# A minibinder for the glycine cleavage system H protein

The target is a bacterial glycine cleavage system H protein, the small lipoyl-bearing carrier that shuttles intermediates during glycine breakdown. The site spans strands and adjoining loops, where acidic side chains lie among nonpolar ones.

Target sequence: MSNKPEDLRYTKEHEWLKLDGESAYIGITEYAAEQLGDVVHVELPQPNDEFNKDEAFGVVESVKSVSDMYMPVSAKVIQSNESLLENAGIINEEPYNEGWIVKILITEPTELEDLMTHDQYKEFINDEL

Starting binder, 63 residues with two helices: SLPTDEEIIEIRIRAVERRARRYRAAVRAGGSSERARNRVRRALRNFILAIIRFLEIVLELLQ

Co-folded model of the target and the binder:
Amino acid sequence: MSNKPEDLRYTKEHEWLKLDGESAYIGITEYAAEQLGDVVHVELPQPNDEFNKDEAFGVVESVKSVSDMYMPVSAKVIQSNESLLENAGIINEEPYNEGWIVKILITEPTELEDLMTHDQYKEFINDEL
Amino acid sequence: SLPTDEEIIEIRIRAVERRARRYRAAVRAGGSSERARNRVRRALRNFILAIIRFLEIVLELLQ
């Protein structure tokens, strides 16, 4: 099942969120992946780890940088994408699809209201240029 | 352009330092709840993993 960027919610830290009922998938945007360069390593949370909104939940590492990933909404981790442990470069190739990072159970649904739409995110990254 | 060995080491030193600061902050926040203890444990685990990653990278550079 492919995720269309238009259907996602976004953070200022370049994470995307795809709703799936009370759950969601989280990843980083194509823009973030391009800024990082070739992704070579990830640090992933464990199932049942709990995070507040904006708390660092993992790490993405490229040849030139080590960047935290921040939780878009308060959540409990359902599972991490363990394929990334074998091939982190999937994040560069398929950031919105096979490059998803964690699946979460949303614990504070009202926080979804704080996330940007795709159009808002595009304007946000254009203003940063 | 590719980072130099010194730049690679510095990037990883900073990653270790971030994790150390997060661990210390988790301890300072305290609390006796299971959630608070799990946050401290996770912060410590992440700090240890950052140290391990740093050592792995340095060993590769020394080959």
């Amino acid at each position: 099942m492919s995720n269309k960027p238009e259907d996602l919610r976004y953070t200022k830290e370049h994470e995307w969120l795809k709703l799936d009922g009370e759950s969601a998938y989280i990843g980083i945007t194509e823009y973030a992946a391009e800024q990082l360069g070739d992704v070579v390593h990830v640090e992933l949370p464990q199932p049942n780890d709990e995070f507040n909104k904006d708390e660092a939940f993992g790490v993405v590492e490229s040849v030139k940088s080590v960047s935290d990933m921040y939780m878009p909404v308060s959540a409990k981790v359902i599972q991490s994408n363990e394929s990334l442990l074998e091939n982190a470069g999937i994040i560069n190739e398929e950031p919105y699809n096979e490059g998803w990072i964690v699946k979460i159970l949303i614990t504070e649904p009202t926080e979804l209201e704080d996330l940007m739409t795709h159009d808002q995110y595009k304007e946000f990254i254009n203003d940063e240029l | 352009s590719l980072p130099t060995d010194e730049e690679i080491i510095e990037i990883r030193i900073r990653a270790v330092e971030r994790r150390a600061r997060r661990y210390r902050a988790a301890v300072r926040a305290g609390g006796s709840s299971e959630r608070a203890r799990n946050r401290v444990r996770r912060a410590l685990r992440n700090f240890i993993l950052a140290i391990i990653r740093f050592l792995e990278i340095v060993l590769e550079l020394l080959q």

All structures and binding outcomes here are computed predictions, not laboratory measurements.

At the start, binder helix 1 lies over target Val66, with arginines reaching target Glu61 and Asp68. Helix 2 offers arginines to target Glu50, Glu55 and Glu61. Each round alters the working design, the best so far, and is compared with it.

## Arg22 to Ile, Ala50 to His

Changing Arg22 to Ile and Ala50 to His is expected to reduce affinity. Isoleucine cannot keep the salt bridge to target Asp68, and histidine adds bulk where alanine grazes target Glu43. The variant has no reliable pose, so either could be responsible.

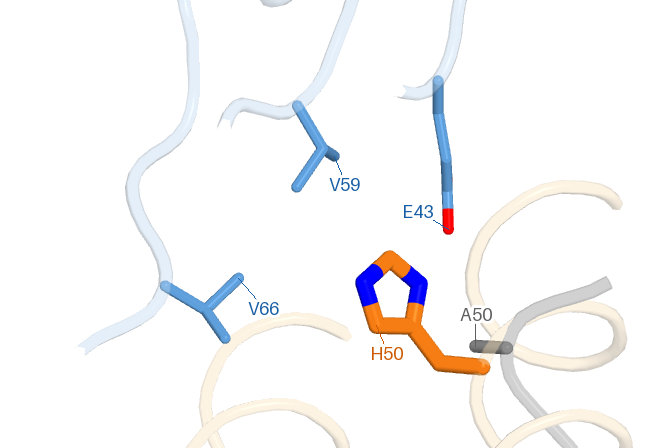
Ala50 to His near target Glu43, Val59 and Val66, with the old side chain gray, the new one orange and target residues blue. Throughout, dashed lines are the polar contacts of just the one model drawn; the discussion ignores those that don't recur across predictions.

## Arg39 to Asn, Arg53 to Ser

Predicted affinity falls with Arg39 to Asn and Arg53 to Ser. Arg39 pairs with target Glu55, while Arg53 rests against target His41 and pairs with Glu61. Short, neutral replacements probably forfeit both attractions, though their placement is uncertain.

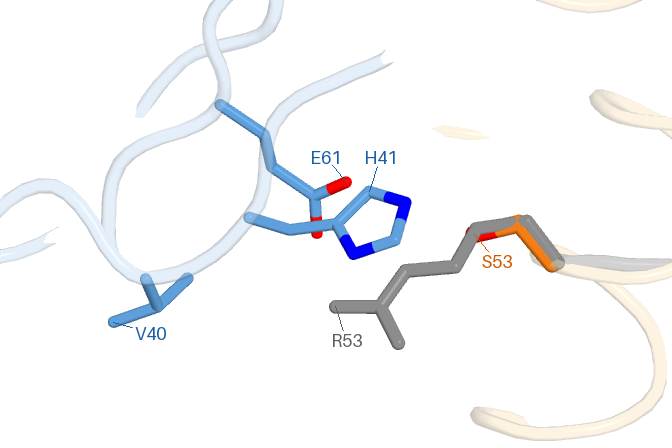
Arg53 to Ser, overlaid on the earlier pose, near target His41 and Glu61.

## Arg22 to Lys

Substituting Lys for Arg22 is expected to reduce affinity. Lysine keeps the charge but may bridge to target Asp68 less well than arginine's longer, forked side chain. Without a dependable model of the complex, the cause stays open.

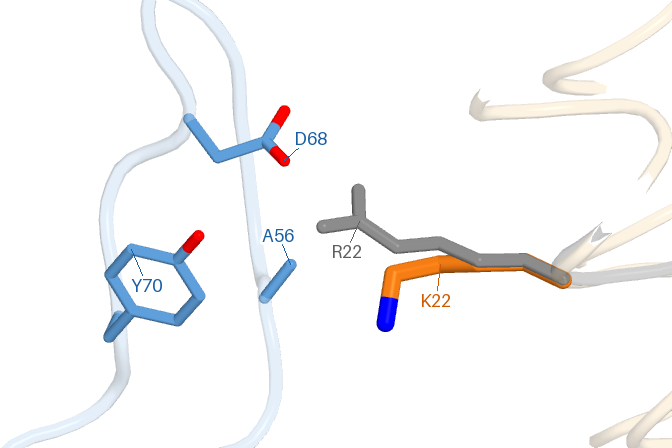
Arg22 to Lys, overlaid on the earlier pose, near target Asp68 and Tyr70.

## Arg42 to Gln, Arg45 to Phe

Together, Arg42 to Gln and Arg45 to Phe lower predicted affinity. Arg42 lies against target Asp49 and Phe51, hydrogen-bonds to the Glu50 backbone and pairs with Glu55; Arg45 leans on target Gln46. The new contacts are unresolved, but removing positive charge beside this acidic stretch is plausibly costly.

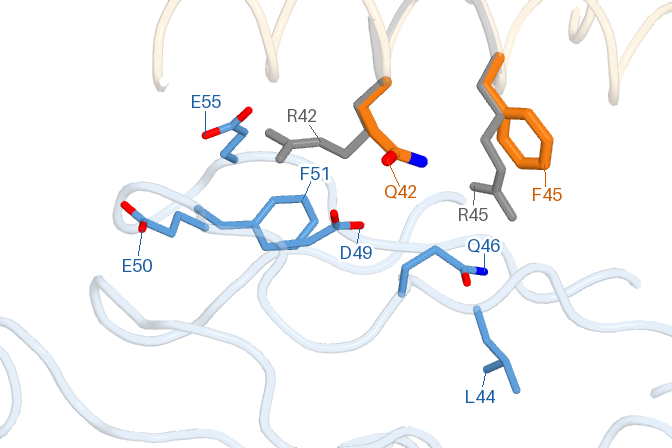
Arg42 to Gln and Arg45 to Phe, overlaid on the earlier pose, near target Gln46, Asp49, Phe51 and Glu55.

## Ala15 to Val, Arg53 to His

Ala15 to Val with Arg53 to His is expected to reduce affinity. Valine may crowd alanine's contact with target Val66, and histidine, shorter and mostly neutral, is unlikely to keep the bridge to target Glu61. No trustworthy pose distinguishes these explanations.

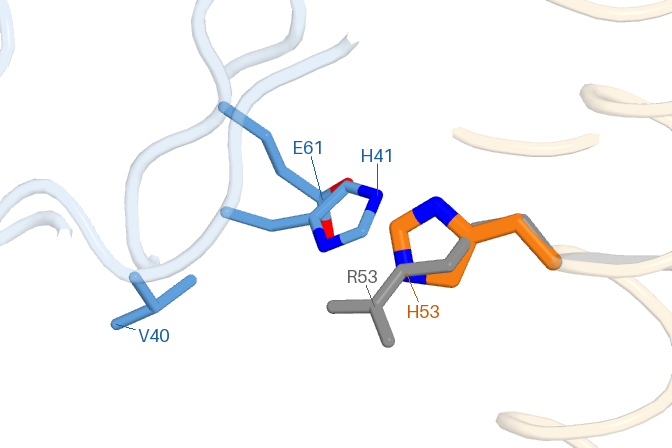
Arg53 to His, overlaid on the earlier pose, near target His41 and Glu61.

## Arg12 to His, Arg28 to Ala

Arg12 to His and Arg28 to Ala are expected to enhance affinity greatly, and both enter the working design. His12 still packs against target Glu61 and Val66 but gives up the salt bridge to Glu61. Position 28 makes no lasting target contact before or after. A compact ring may fit better, or alanine may favor the helix, but the contacts do not explain the gain and neither substitution is isolated.

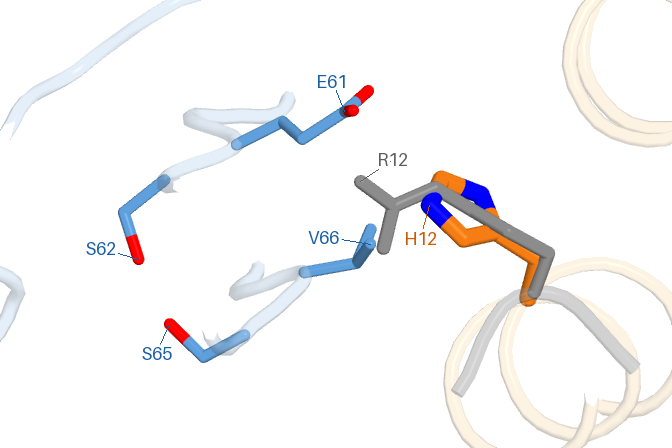
Arg12 to His near target Glu61, Ser65 and Val66.

## Arg42 to Asn

With Arg42 changed to Asn, predicted affinity declines. Asparagine retains the hydrogen bond to the target's Glu50 backbone and the contact with Phe51, but loses Asp49 and Glu55. Binder Arg35 and Arg39 also lose their salt bridges, which new contacts elsewhere apparently do not offset. Arginine's reach and charge seem to matter here.

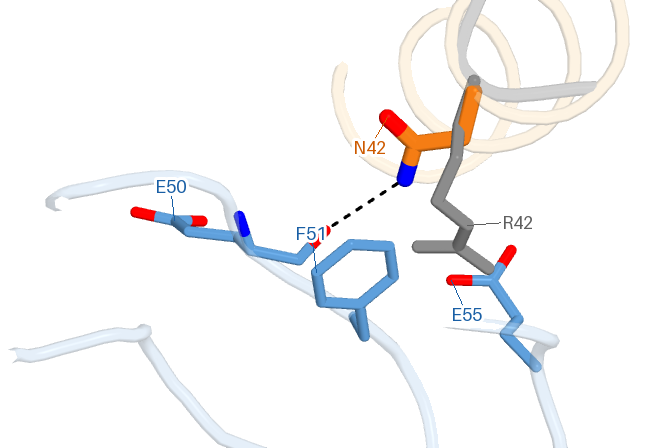
Arg42 to Asn, with the old binder overlaid on the new pose, near target Glu50, Phe51 and Glu55.

## Arg39 to His, Arg53 to Lys

A large reduction in affinity is expected from Arg39 to His with Arg53 to Lys. Histidine probably cannot reproduce Arg39's bonds to target Glu55 and the Glu50 backbone. Lysine keeps its charge for target Glu61 but lacks arginine's flat end, which may suit target His41. The variant cannot be placed with confidence.

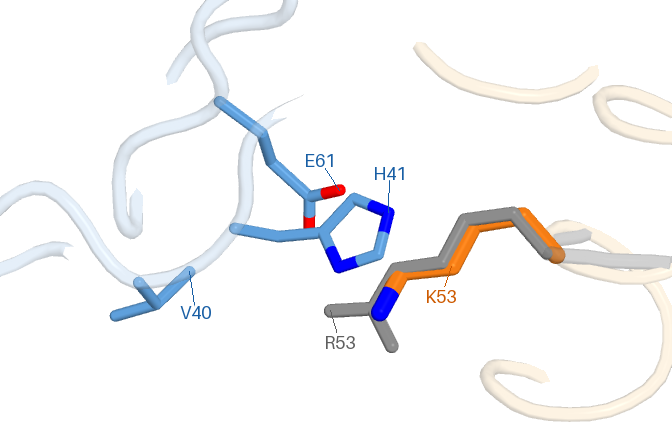
Arg53 to Lys, overlaid on the earlier pose, near target His41 and Glu61.

## Arg45 to Ile, Arg53 to Glu

Arg45 to Ile and Arg53 to Glu sharply lower predicted affinity. Isoleucine shortens the side chain that meets target Gln46, and glutamate would face target Glu61 with a like charge. Repulsion is a reasonable inference, although no clear binding mode emerges.

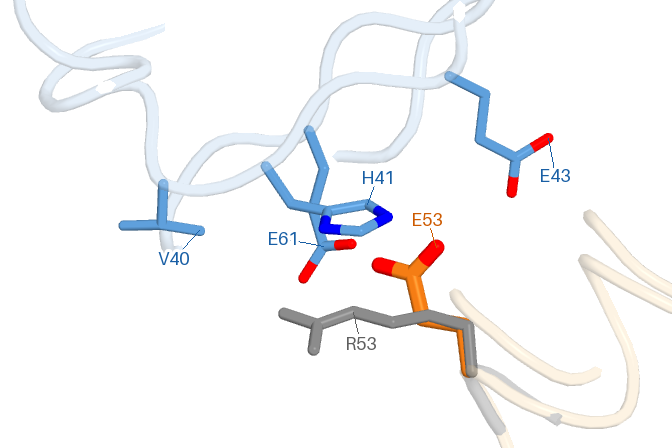
Arg53 to Glu, overlaid on the earlier pose, near target His41, Glu43 and Glu61.

## Arg42 to Tyr, Ile57 to Glu

Combining Arg42 to Tyr with Ile57 to Glu is expected to reduce affinity greatly. Tyrosine cannot form the salt bridge to target Glu55, and glutamate puts an acid where isoleucine brushes target Glu61. Both may worsen the charge match, but the resulting geometry is uncertain.

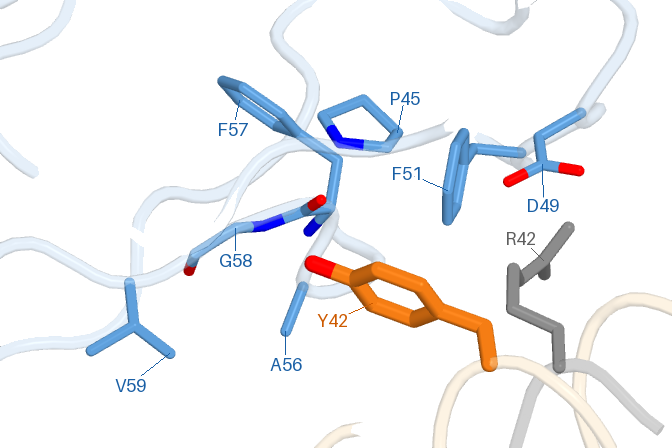
Arg42 to Tyr near target Asp49, Phe51 and Phe57.

## Asn46 to Phe

Asn46 to Phe is expected to enhance affinity and is carried forward. Asparagine has no steady partner, whereas the ring packs against target Glu43, Leu44, Pro45 and Gly58, probably burying surface that was left uncovered. Nearby, binder Arg45 gains a hydrogen bond to the target's Leu44 backbone, and binder Leu49 settles against target Glu43.

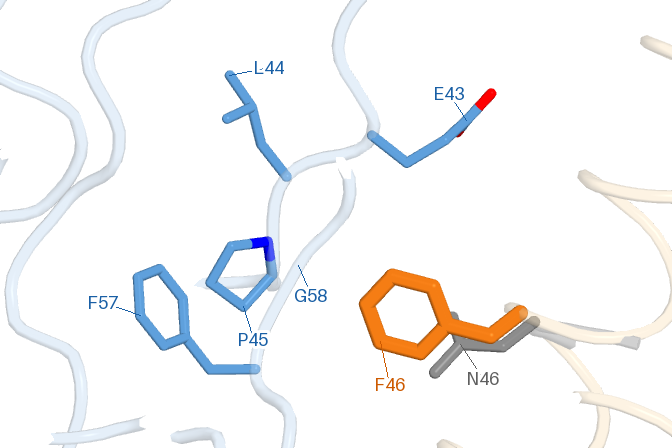
Asn46 to Phe near target Glu43, Leu44, Pro45 and Gly58.

## Leu2 to Val, Arg53 to Thr

Predicted affinity drops steeply with Leu2 to Val and Arg53 to Thr. Leu2 only skims target Val63, so losing Arg53's hold on target His41 and Glu61 seems the likelier cause. The paired change and an unreliable pose leave that unproven.

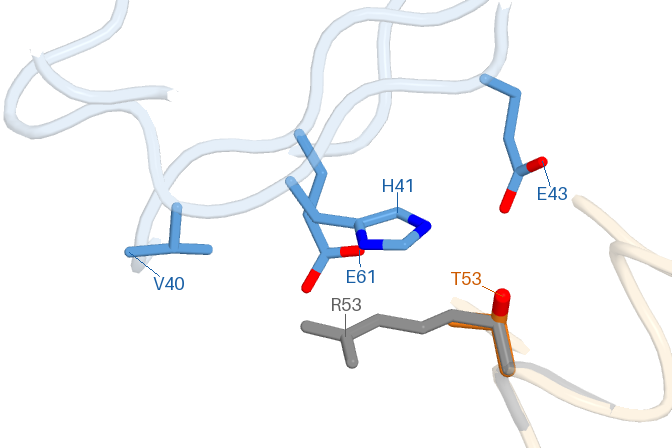
Arg53 to Thr, overlaid on the earlier pose, near target His41 and Glu61.

## Arg22 to Ala, Ile57 to Val

Arg22 to Ala with Ile57 to Val is expected to leave affinity about unchanged, and neither is kept. The salt bridge to target Asp68 disappears, while valine grazes target Glu61 as isoleucine does. That bridge therefore looks dispensable in this design, and its loss alone may not explain the earlier results with Ile and Lys.

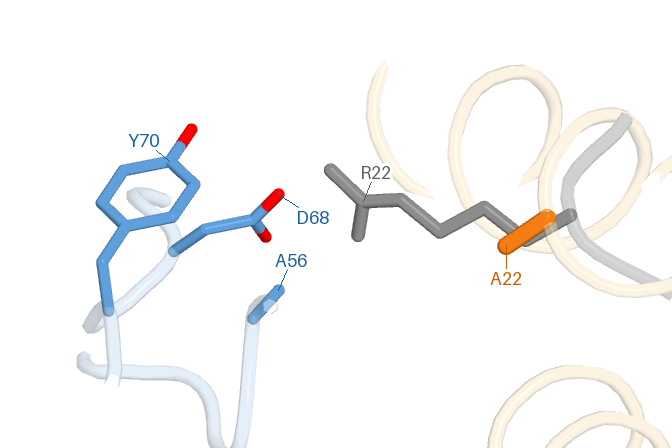
Arg22 to Ala near target Asp68 and Tyr70.

## Phe46 to Ile

Changing Phe46 to Ile is expected to reduce affinity greatly. Packing against target Glu43, Leu44, Pro45 and Gly58 vanishes, and binder Arg45 trades target Leu44 and Gln46 for a salt bridge with Asp49. Hydrophobicity alone appears insufficient: the shorter, branched side chain seems unable to reach the surface the ring covers.

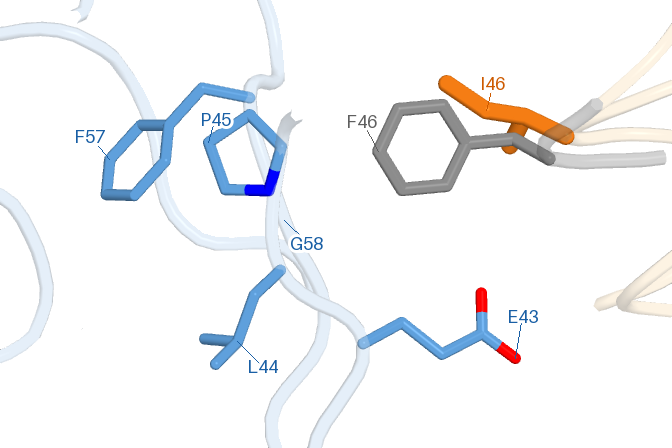
Phe46 to Ile near target Leu44, Pro45 and Phe57.

## Ala15 to Phe, Arg53 to Asn

Ala15 to Phe and Arg53 to Asn bring a large predicted loss of affinity. A ring may not fit where alanine meets target Val66, and asparagine has no charge to offer target Glu61. The modelled complex is too uncertain to confirm either idea.

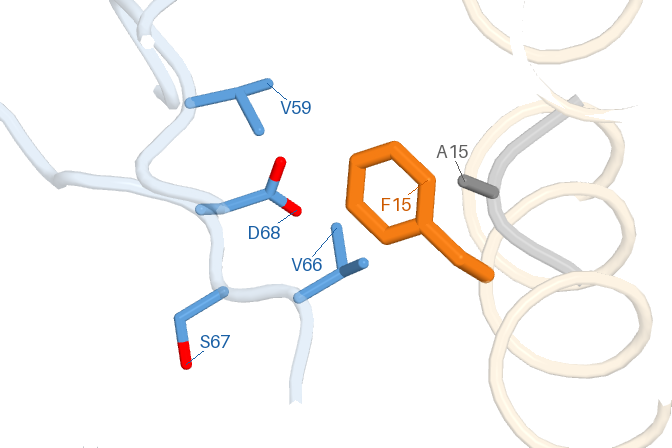
Ala15 to Phe near target Val59, Val66 and Asp68.

## His12 to Trp, Arg42 to Lys

With His12 to Trp and Arg42 to Lys, affinity is expected to fall sharply. Tryptophan may be too large beside target Glu61 and Val66, while lysine may struggle to engage target Glu55 and the Glu50 backbone at once. Neither side chain can be located reliably.

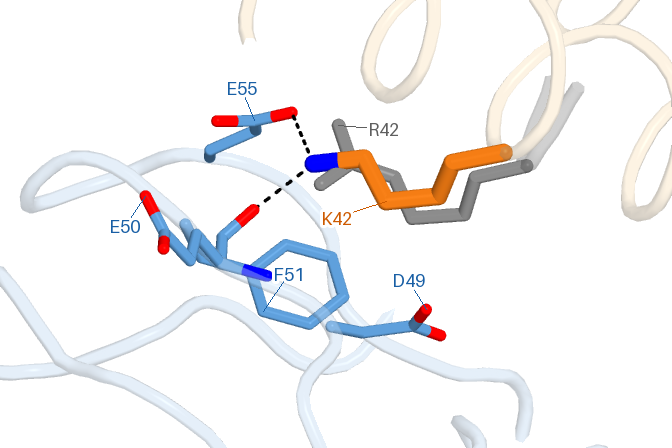
Arg42 to Lys near target Asp49, Glu50, Phe51 and Glu55.

## Ile8 to Leu, Leu49 to Gln

Ile8 to Leu and Leu49 to Gln are expected to enhance affinity, and both are kept. Leu8 lightly touches target Val63, where isoleucine has no steady contact, and Gln49 loosens leucine's packing against target Glu43. The benefit may be indirect. Binder Leu2 now rests on target Val63, binder Arg45 exchanges its bond to target Leu44 for a salt bridge with Asp49, and binder Phe46 leaves target Glu43 and Leu44 for Phe51. Neither substitution can be credited alone.

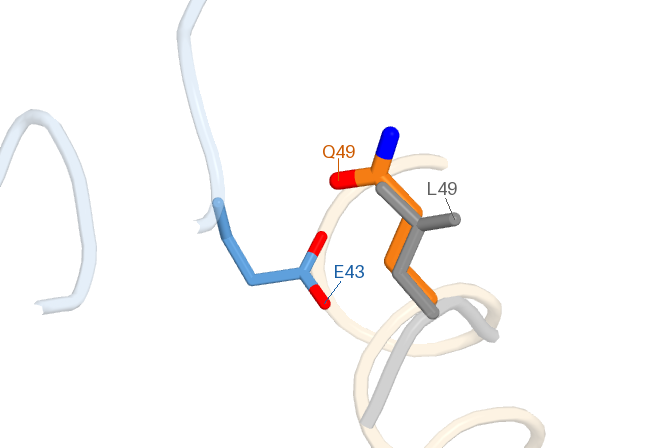
Leu49 to Gln near target Glu43.

## The resulting design

The best design carries Ile8 to Leu, Arg12 to His, Arg28 to Ala, Asn46 to Phe and Leu49 to Gln. Its interface is confidently modelled, and its predicted affinity far exceeds that of the start.

Final sequence: SLPTDEELIEIHIRAVERRARRYRAAVAAGGSSERARNRVRRALRFFIQAIIRFLEIVLELLQ

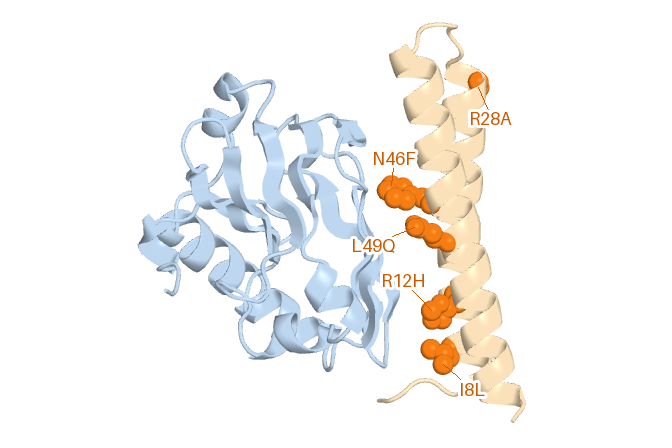
The final complex, with the target pale blue, the binder pale orange and side chains that differ from the start as orange spheres.

## What this target wants from a binder

The predictions favor an aromatic ring amid arginines on helix 2. Binder Phe46 covers target Pro45, Phe51 and Phe57, and outperforms both Asn and Ile. Binder Arg42 combines packing, a backbone hydrogen bond and a salt bridge to target Glu55. Binder Arg53, against target His41 and Glu61, also looks important: every variant lacking it fares worse, though each carries another substitution. Binder Arg35, Arg39 and Arg45 complete the match to the acidic surface.

On helix 1, the favored design sets Ile11, His12 and Ala15 against target Val66, with Arg18 bridging to target Asp68; binder Arg22 appears less essential. The predictions argue against replacing Phe46 or Arg42 and, more tentatively, against removing other helix 2 arginines, enlarging binder positions 12 and 15, or placing acids opposite target Glu61.